Q: The target is methylated-DNA--[protein]-cysteine S-methyltransferase: MAKKHSQKSLQKENLTSFQKRCYALLLQIPKGKVTSYGELARALKTPGFRAVGRCVGANPFAPEIPCHRVVRSDGNLGGYSGGLSKKRALLKQEGIEIQSGKVSDFREHFHSFR

The starting antibody Fv, numbered sequentially along each chain, is: VH: QVQLQQPGAELVKPGASVKVSCKASGYTERIIALYWVKQRPGQGLEWIGRILELYDTVNYNQKFKGKATLTVDKSSSTAYMQLSSLTSEDSAVYYCAIILFLEFELEFYWGQGTSVTVSS VL: DIVMTQSQKFMSTSVGDRVSVTCKASQNRKKRIAWYQQKPGQSPKALIYSTSYRMSGVPDRFTGSGSGTDFTLTISNVQSEDLAEYFCQQENEDGATFGAGTKLELK

Folding the sequences together gives this model.
Amino acid sequence: MAKKHSQKSLQKENLTSFQKRCYALLLQIPKGKVTSYGELARALKTPGFRAVGRCVGANPFAPEIPCHRVVRSDGNLGGYSGGLSKKRALLKQEGIEIQSGKVSDFREHFHSFR
Amino acid sequence: QVQLQQPGAELVKPGASVKVSCKASGYTERIIALYWVKQRPGQGLEWIGRILELYDTVNYNQKFKGKATLTVDKSSSTAYMQLSSLTSEDSAVYYCAIILFLEFELEFYWGQGTSVTVSS
Amino acid sequence: DIVMTQSQKFMSTSVGDRVSVTCKASQNRKKRIAWYQQKPGQSPKALIYSTSYRMSGVPDRFTGSGSGTDFTLTISNVQSEDLAEYFCQQENEDGATFGAGTKLELK
């Protein structure tokens, strides 16, 4: 109905355009692979690592949208909304070994959006 | 339009098994999760398990391990929940539900439910 | 397991009123709470996810709020079609749990 369309254009969006693009990229990361905040920032065409980190941390559906597959560029796990213990468990379930807080064989597990 | 088709009713005997289907249609995007939910008459909602098809994983409510088995037939876009060793406690309505990332928005859809009746 | 507590099983209201359904989580959920509506004889319908994000087609008289462990679904200007049972839900890496439900009735 015409009223419904007008009201829809006035409503606050649940997800920002940046969030939508971020989560679409997260959904491309295969099981058993990880990416970095830097690679995600590059794919989103933004220099803002902090904005990327906030977007990843605001994921409304972990692990369904696989934010646990985002790590630091040196392979360090960084953070996870469910805590690092759960992040390690999710990655191990996918065949990724973690040693001293870092992804083992990081280059072999790395996913690039290029 | 997105649709989840479930059988309306299943009448089964104690000790038997039943396999409830959930056929999904009306979308081209990937589902990110498929859920099964139990509701006994006059009672609340109880999560049974979740299929994360994008990750080839199934998560079960511990209460339903050994009772429920969740599978997917990708060729027919049909999910299945098998309930084993049925008792009167298994008499309930069983819903399937999905989450889609449709046009970059999260959308939820529920089936109409399957009434499972376990009677001798 | 995370327990979701809806302390009110029944709430009475009148058309035009403002009503608040509450839900308490046994552990900090930040904002990861969803709300469902179930009318008699129907399947549940998702209203809100992530505490305050309304699903498409849900009237703006339904609002969600809260953080941490205390969450609220508010219905302003209650309509007769809002007579239903309302469930809160959390989900995480391990699965989901529902509150026991709150049935909204007309006085």

A: All structures and binding effects here are computed, not measured.

Q: What do VL Tyr53Ile and Glu93His do? Tyr53 rests on the target's Asn14, while Glu93 touches its Pro63, Lys86 and Leu90 and hydrogen-bonds to its Tyr80.

A: The modelled interaction is about the same, so the start remains the working design. The pose shifts, Ile53 adds the target's Glu13 and Leu15, and His93 keeps the Tyr80 bond. Gains and losses may cancel.

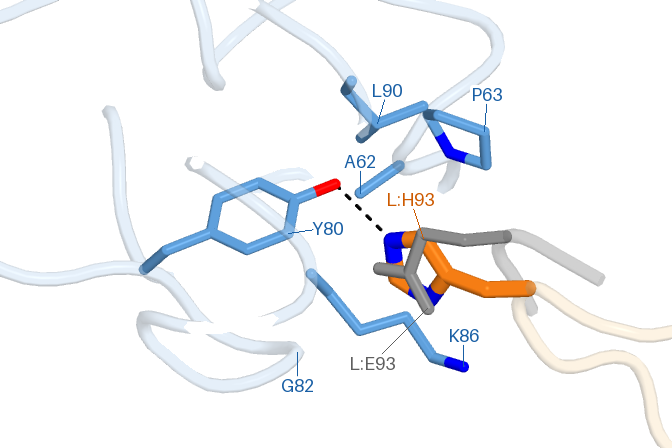
VL Glu93His near Pro63, Tyr80 and Lys86, with the old side chain gray, the new one orange and target residues blue. Only one of the repeated predictions is pictured each time, with dashes for its possible hydrogen bonds; the text goes by what most predictions agree on, which may be fewer bonds.

Q: VL Tyr49 lies against the target's Pro60 and Phe61, and VL Asp94 forms a salt bridge with its Lys86. What about Tyr49His with Asp94Glu?

A: This mutant is expected to be a much weaker binder. No reliable pose emerges. A smaller, more polar ring may cover that hydrophobic patch poorly, but either replacement could be responsible.

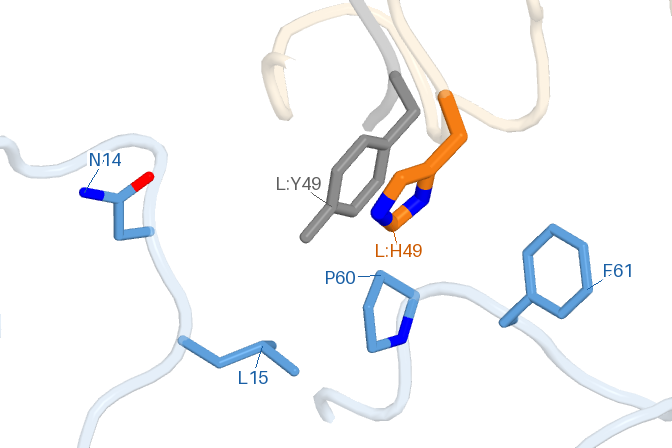
VL Tyr49His near the target's Pro60 and Phe61.

Q: And VH Arg50Tyr with Leu106Tyr? Arg50 pairs with the target's Glu64, and Leu106 touches its Phe61.

A: The modelled interaction gets far weaker, and the binder cannot be placed with confidence. Losing the positive charge or crowding Phe61 could each explain it.

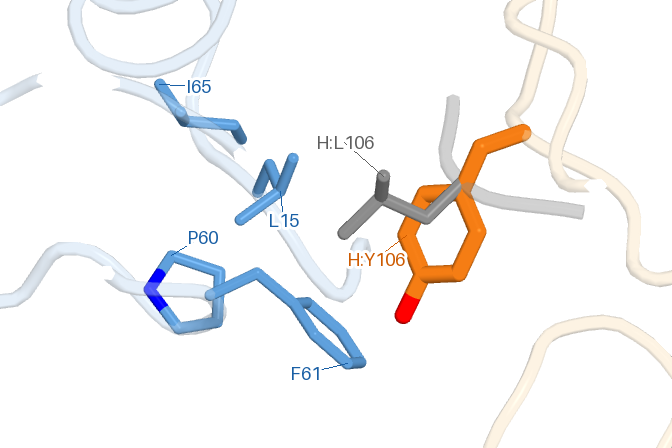
VH Leu106Tyr, overlaid on the earlier pose, near the target's Phe61 and Ile65.

Q: Suppose VH Arg50Tyr comes with Tyr35Pro, where Tyr35 hydrogen-bonds to the same target Glu64?

A: Much weaker binding is predicted, again with an uncertain pose. Glu64 loses both polar partners, and proline may also distort the strand.

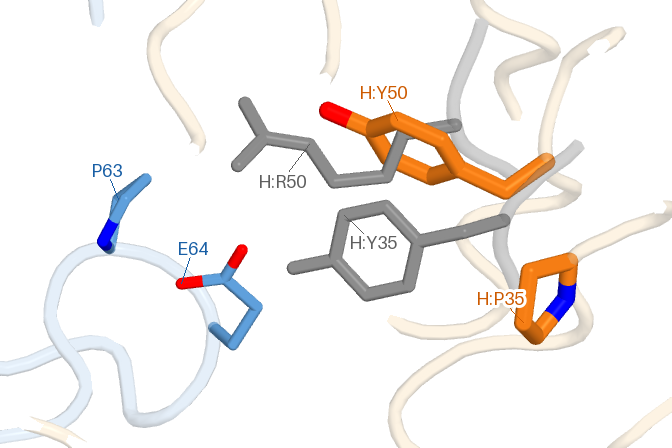
VH Arg50Tyr and Tyr35Pro near the target's Pro63 and Glu64.

Q: How about VL Tyr53Leu and Asp94Ile, at the contacts with the target's Asn14 and Lys86?

A: Predicted binding hardly changes. In a shifted pose, Leu53 spreads over the target's Lys12 to Leu15 and Pro60, while Ile94 has no lasting contact. The salt bridge seems dispensable in this combination.

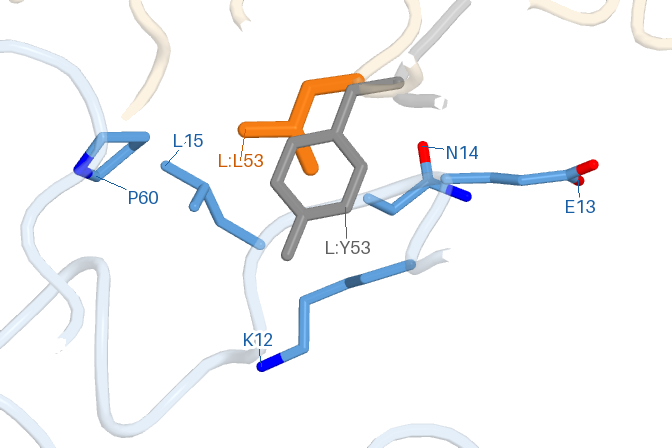
VL Tyr53Leu near the target's Lys12 to Leu15 and Pro60.

Q: VH Ile99 touches the target's Phe61. What if Ile99Val accompanies VL Glu93Ile, at the residue bonded to the target's Tyr80?

A: That mutant is expected to be a weaker binder. The pose moves, and Val99 still reaches Phe61, but Ile93 retains only the target's Pro63 and Lys86. Losing the Tyr80 bond may contribute, though the replacements are not separated.

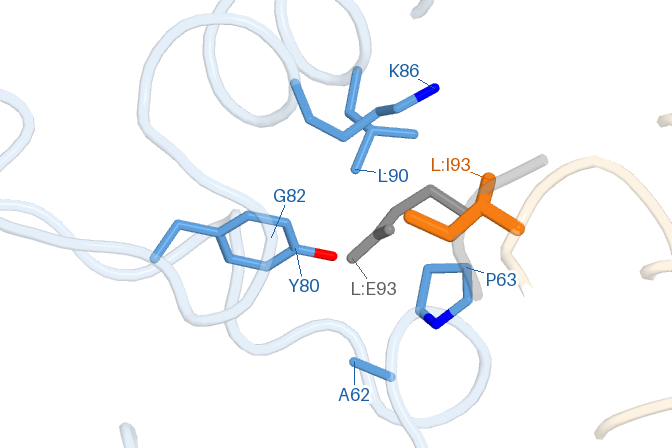
VL Glu93Ile near the target's Pro63, Tyr80 and Lys86.

Q: What does VL Tyr53Leu do alone, at the target's Asn14?

A: It leaves the modelled interaction essentially level. Leu53 touches the target's Lys12 to Leu15, but VL Arg54 loses its backbone hydrogen bond to Asn14. The position appears tolerant.

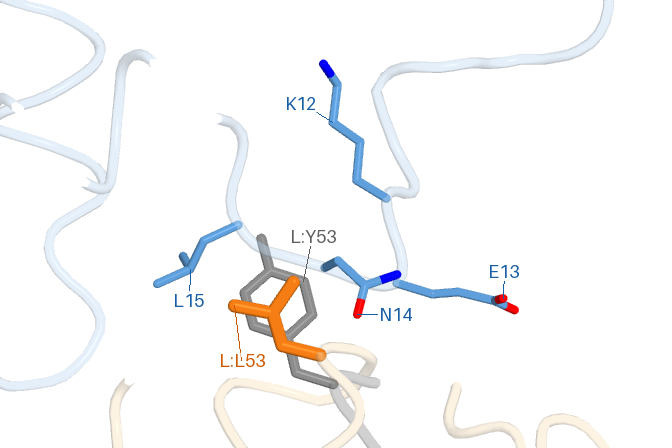
VL Tyr53Leu beside the target's Lys12, Glu13, Asn14 and Leu15.

Q: VH Leu52 sits against the target's Glu64. How does Leu52Tyr fare?

A: The modelled interaction gets weaker. Tyr52 hydrogen-bonds to Glu64, but the pose shifts and VH Tyr35 loses its own bond there. The larger ring probably disturbs an existing arrangement.

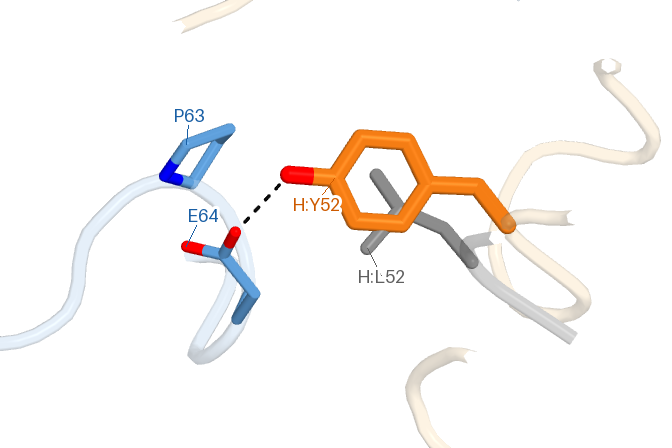
VH Leu52Tyr near the target's Pro63 and Glu64.

Q: VH Phe101 lies on Ala24 and Leu27 in a target helix. What about Phe101Trp?

A: This mutant is expected to be a much stronger binder and becomes the working design. Trp101 keeps both contacts and adds the target's Leu15, Lys20 and Tyr23. The broader indole ring probably buries more of this largely nonpolar surface. VH Thr57 also gains a hydrogen bond to the target's Lys31.

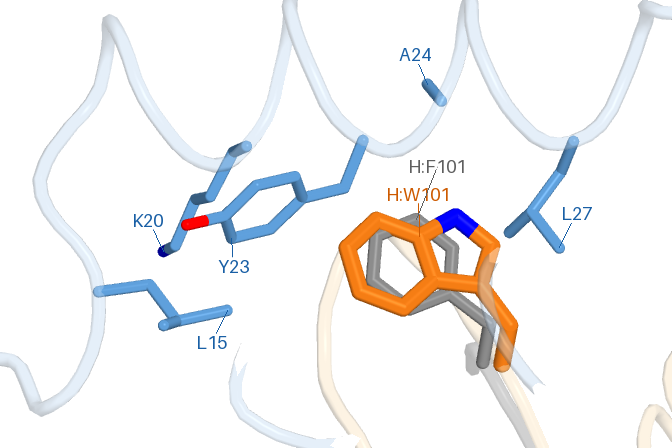
VH Phe101Trp among the target's Leu15, Lys20, Tyr23, Ala24 and Leu27.

Q: What of VH Ile32Leu and Thr57Leu? Ile32 now touches the target's Glu64, and Thr57 has that Lys31 bond.

A: No real change in binding is predicted. Leu32 also reaches the target's Leu27, and Leu57 trades the bond for contact with its Gln93, apparently an even exchange.

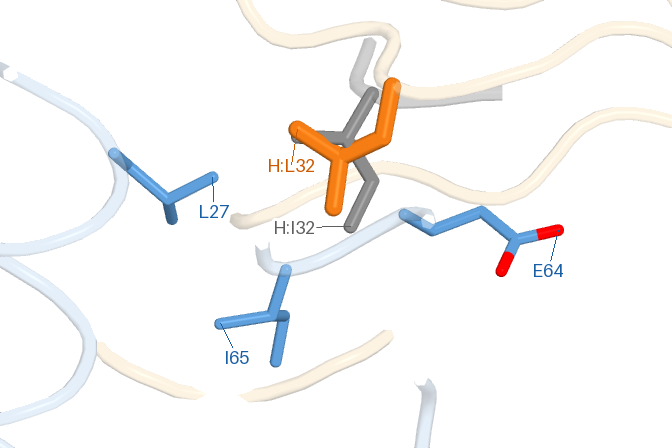
VH Ile32Leu near the target's Leu27, Glu64 and Ile65.

Q: And VL Glu93Asn? Here Glu93 bonds to the target's Tyr80 and touches its Lys86.

A: A weaker binder is expected. Asn93 keeps both contacts and adds the target's Pro63, so the contacts do not explain the drop. Losing negative charge near Lys86 might matter, although histidine is tolerated in an earlier pair.

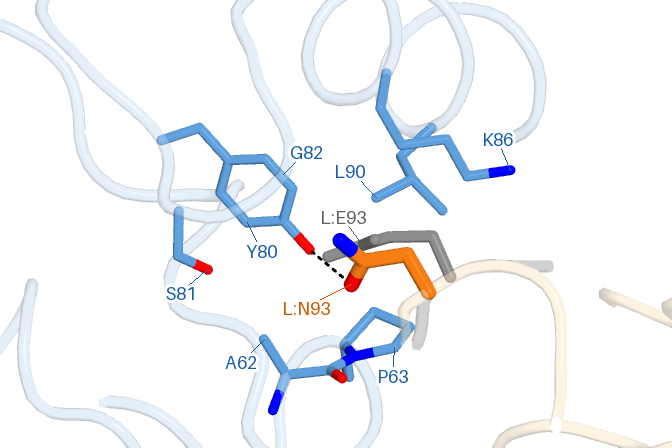
VL Glu93Asn near the target's Pro63, Tyr80 and Lys86.

Q: VH Asn59 only grazes the target's Gln93, and VH Leu102 has no regular partner. What do Asn59Asp and Leu102Phe do?

A: The modelled interaction holds steady. Neither new side chain keeps in contact with the target, which probably explains the indifference.

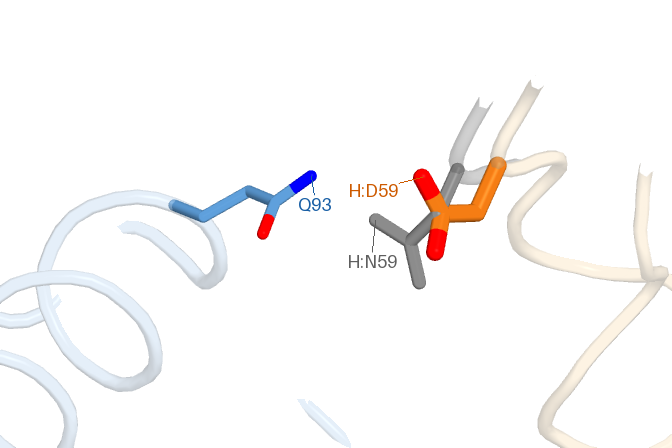
VH Asn59Asp near the target's Gln93.

Q: What about VL Asp94Asn alone, at the salt bridge with the target's Lys86?

A: The modelled interaction gets weaker. Asn94 makes no stable contact, and VL Glu93 takes over the bridge. The charge seems useful here, though not always essential, given the earlier neutral pair containing Asp94Ile.

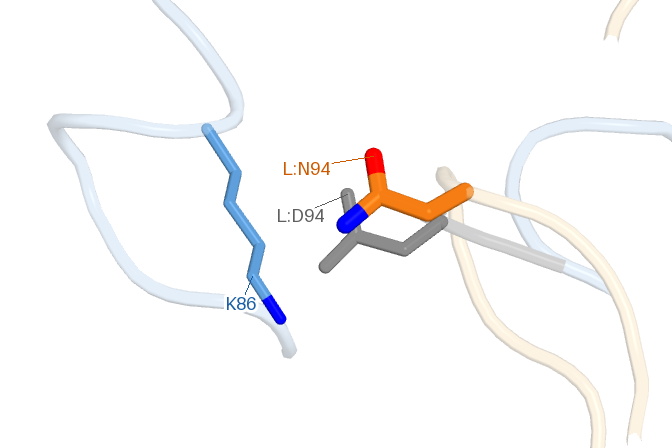
VL Asp94Asn near the target's Lys86.

Q: VH Glu53 forms a salt bridge with the target's Arg69, and VH Thr57 bonds to its Lys31. How do Glu53Asp and Thr57Asp compare?

A: Expected binding is about equal, so the working design still carries only VH Phe101Trp. Asp53 preserves its bridge and Asp57 forms one with Lys31. The cost of stripping water from the charges may offset their attraction.

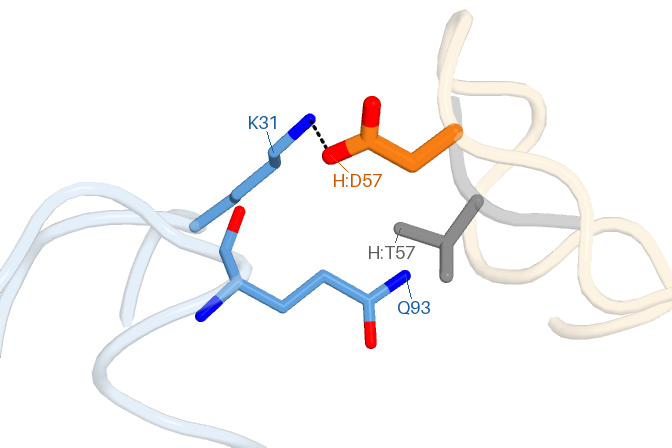
VH Thr57Asp near the target's Lys31 and Gln93.

Q: In the working design, VH Tyr55 has no consistent contact, and VH Phe104 touches the target's Lys20 and Ala24. What follows from Tyr55Ser with Phe104Leu?

A: The modelled interaction gets stronger, and both replacements join the working design. Ser55 just brushes the target's Lys31, Leu104 keeps only Lys20, and VH Arg50 gains contact with the target's Pro63. Smaller side chains may let the loops settle, but the contacts give no clear reason, and neither replacement is isolated.

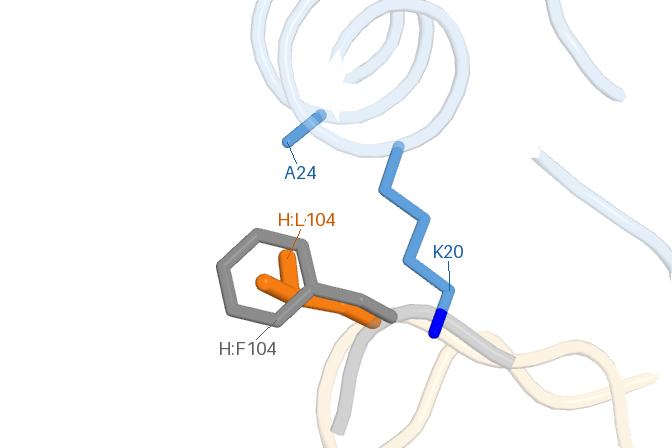
VH Phe104Leu near the target's Lys20 and Ala24.

Q: What about VL Met55Leu with Glu91Lys? Met55 has no steady partner, while Glu91 touches the target's Phe61 and sits close to its Glu64.

A: This mutant is expected to be a stronger binder, and both replacements are kept. Lys91 still touches Phe61, hydrogen-bonds to the target's Ala62 backbone and forms a salt bridge with Glu64. Leu55 makes no lasting contact. Turning repulsion into attraction is the likely reason, though Lys91 is not tested alone.

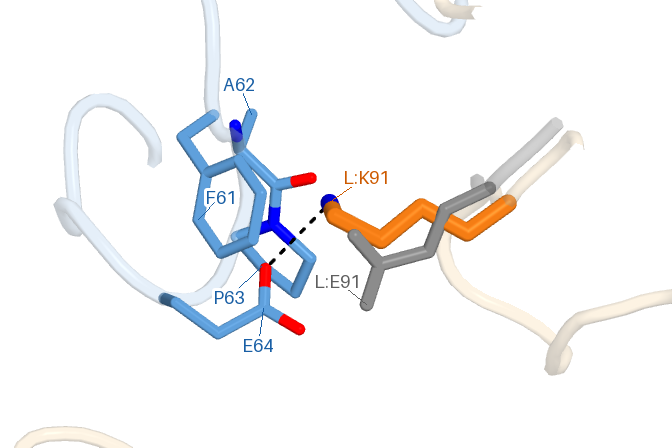
VL Glu91Lys near the target's Phe61, Ala62 and Glu64.

Q: And VH Arg50Asp with VL Lys91Arg? Both old residues pair with the target's Glu64, with Arg50 also touching its Pro63, and Lys91 its Phe61 and Ala62.

A: Predicted binding gets weaker, so neither is kept. Asp50 loses hold of the target, and Arg91 retains only the salt bridge. Glu64 probably prefers two positive partners, and lysine may fit the loop better.

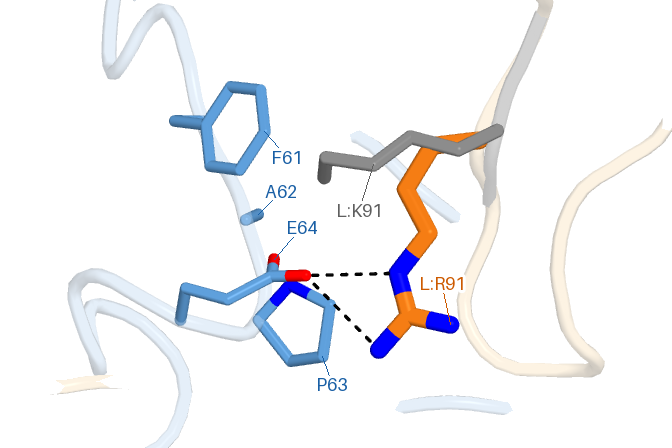
VL Lys91Arg near the target's Phe61, Ala62 and Glu64.

Q: Which design is best overall?

A: The one carrying VH Tyr55Ser, Phe101Trp and Phe104Leu with VL Met55Leu and Glu91Lys. It has a confidently modelled interface and is expected to be a much stronger binder than the start.

Its sequence is: VH: QVQLQQPGAELVKPGASVKVSCKASGYTERIIALYWVKQRPGQGLEWIGRILELSDTVNYNQKFKGKATLTVDKSSSTAYMQLSSLTSEDSAVYYCAIILWLELELEFYWGQGTSVTVSS VL: DIVMTQSQKFMSTSVGDRVSVTCKASQNRKKRIAWYQQKPGQSPKALIYSTSYRLSGVPDRFTGSGSGTDFTLTISNVQSEDLAEYFCQQKNEDGATFGAGTKLELK

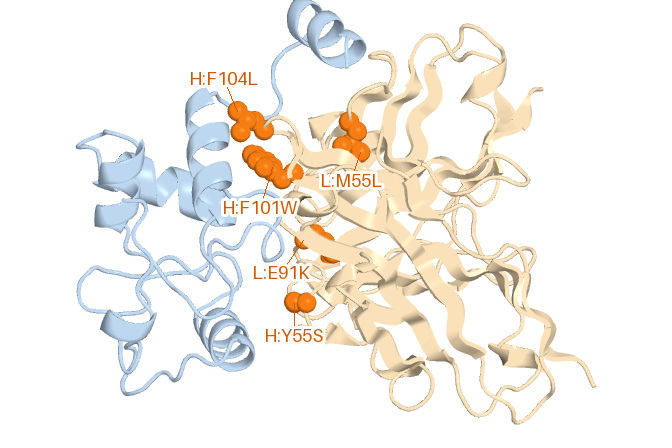
The whole final complex, with the target pale blue, the binder pale orange and the changed side chains as orange spheres.

Q: What does this target want from a binder?

A: The predictions favor a large aromatic at VH 101, with tryptophan covering the target's Leu15, Lys20, Tyr23, Ala24 and Leu27. Around the target's Glu64 they favor positive and hydrogen-bonding partners: VH Arg50, VH Tyr35 and VL Lys91. Its Pro60 and Phe61 suit nonpolar cover from VL Tyr49 and VH Ile99, Leu106 and Phe108, and its Tyr80 and Lys86 suit acidic VL Glu93 and Asp94. Smaller residues at VH 55 and 104 are favored as a pair, while VL 53 and VH 57 appear tolerant.

The predictions argue against tyrosine at VH 52, asparagine at VL 93 or 94, and probably an acid facing Glu64. Every mutant lacking VH Arg50 is expected to be a weaker binder, though each carries a second replacement. Extra contacts alone often bring no predicted gain.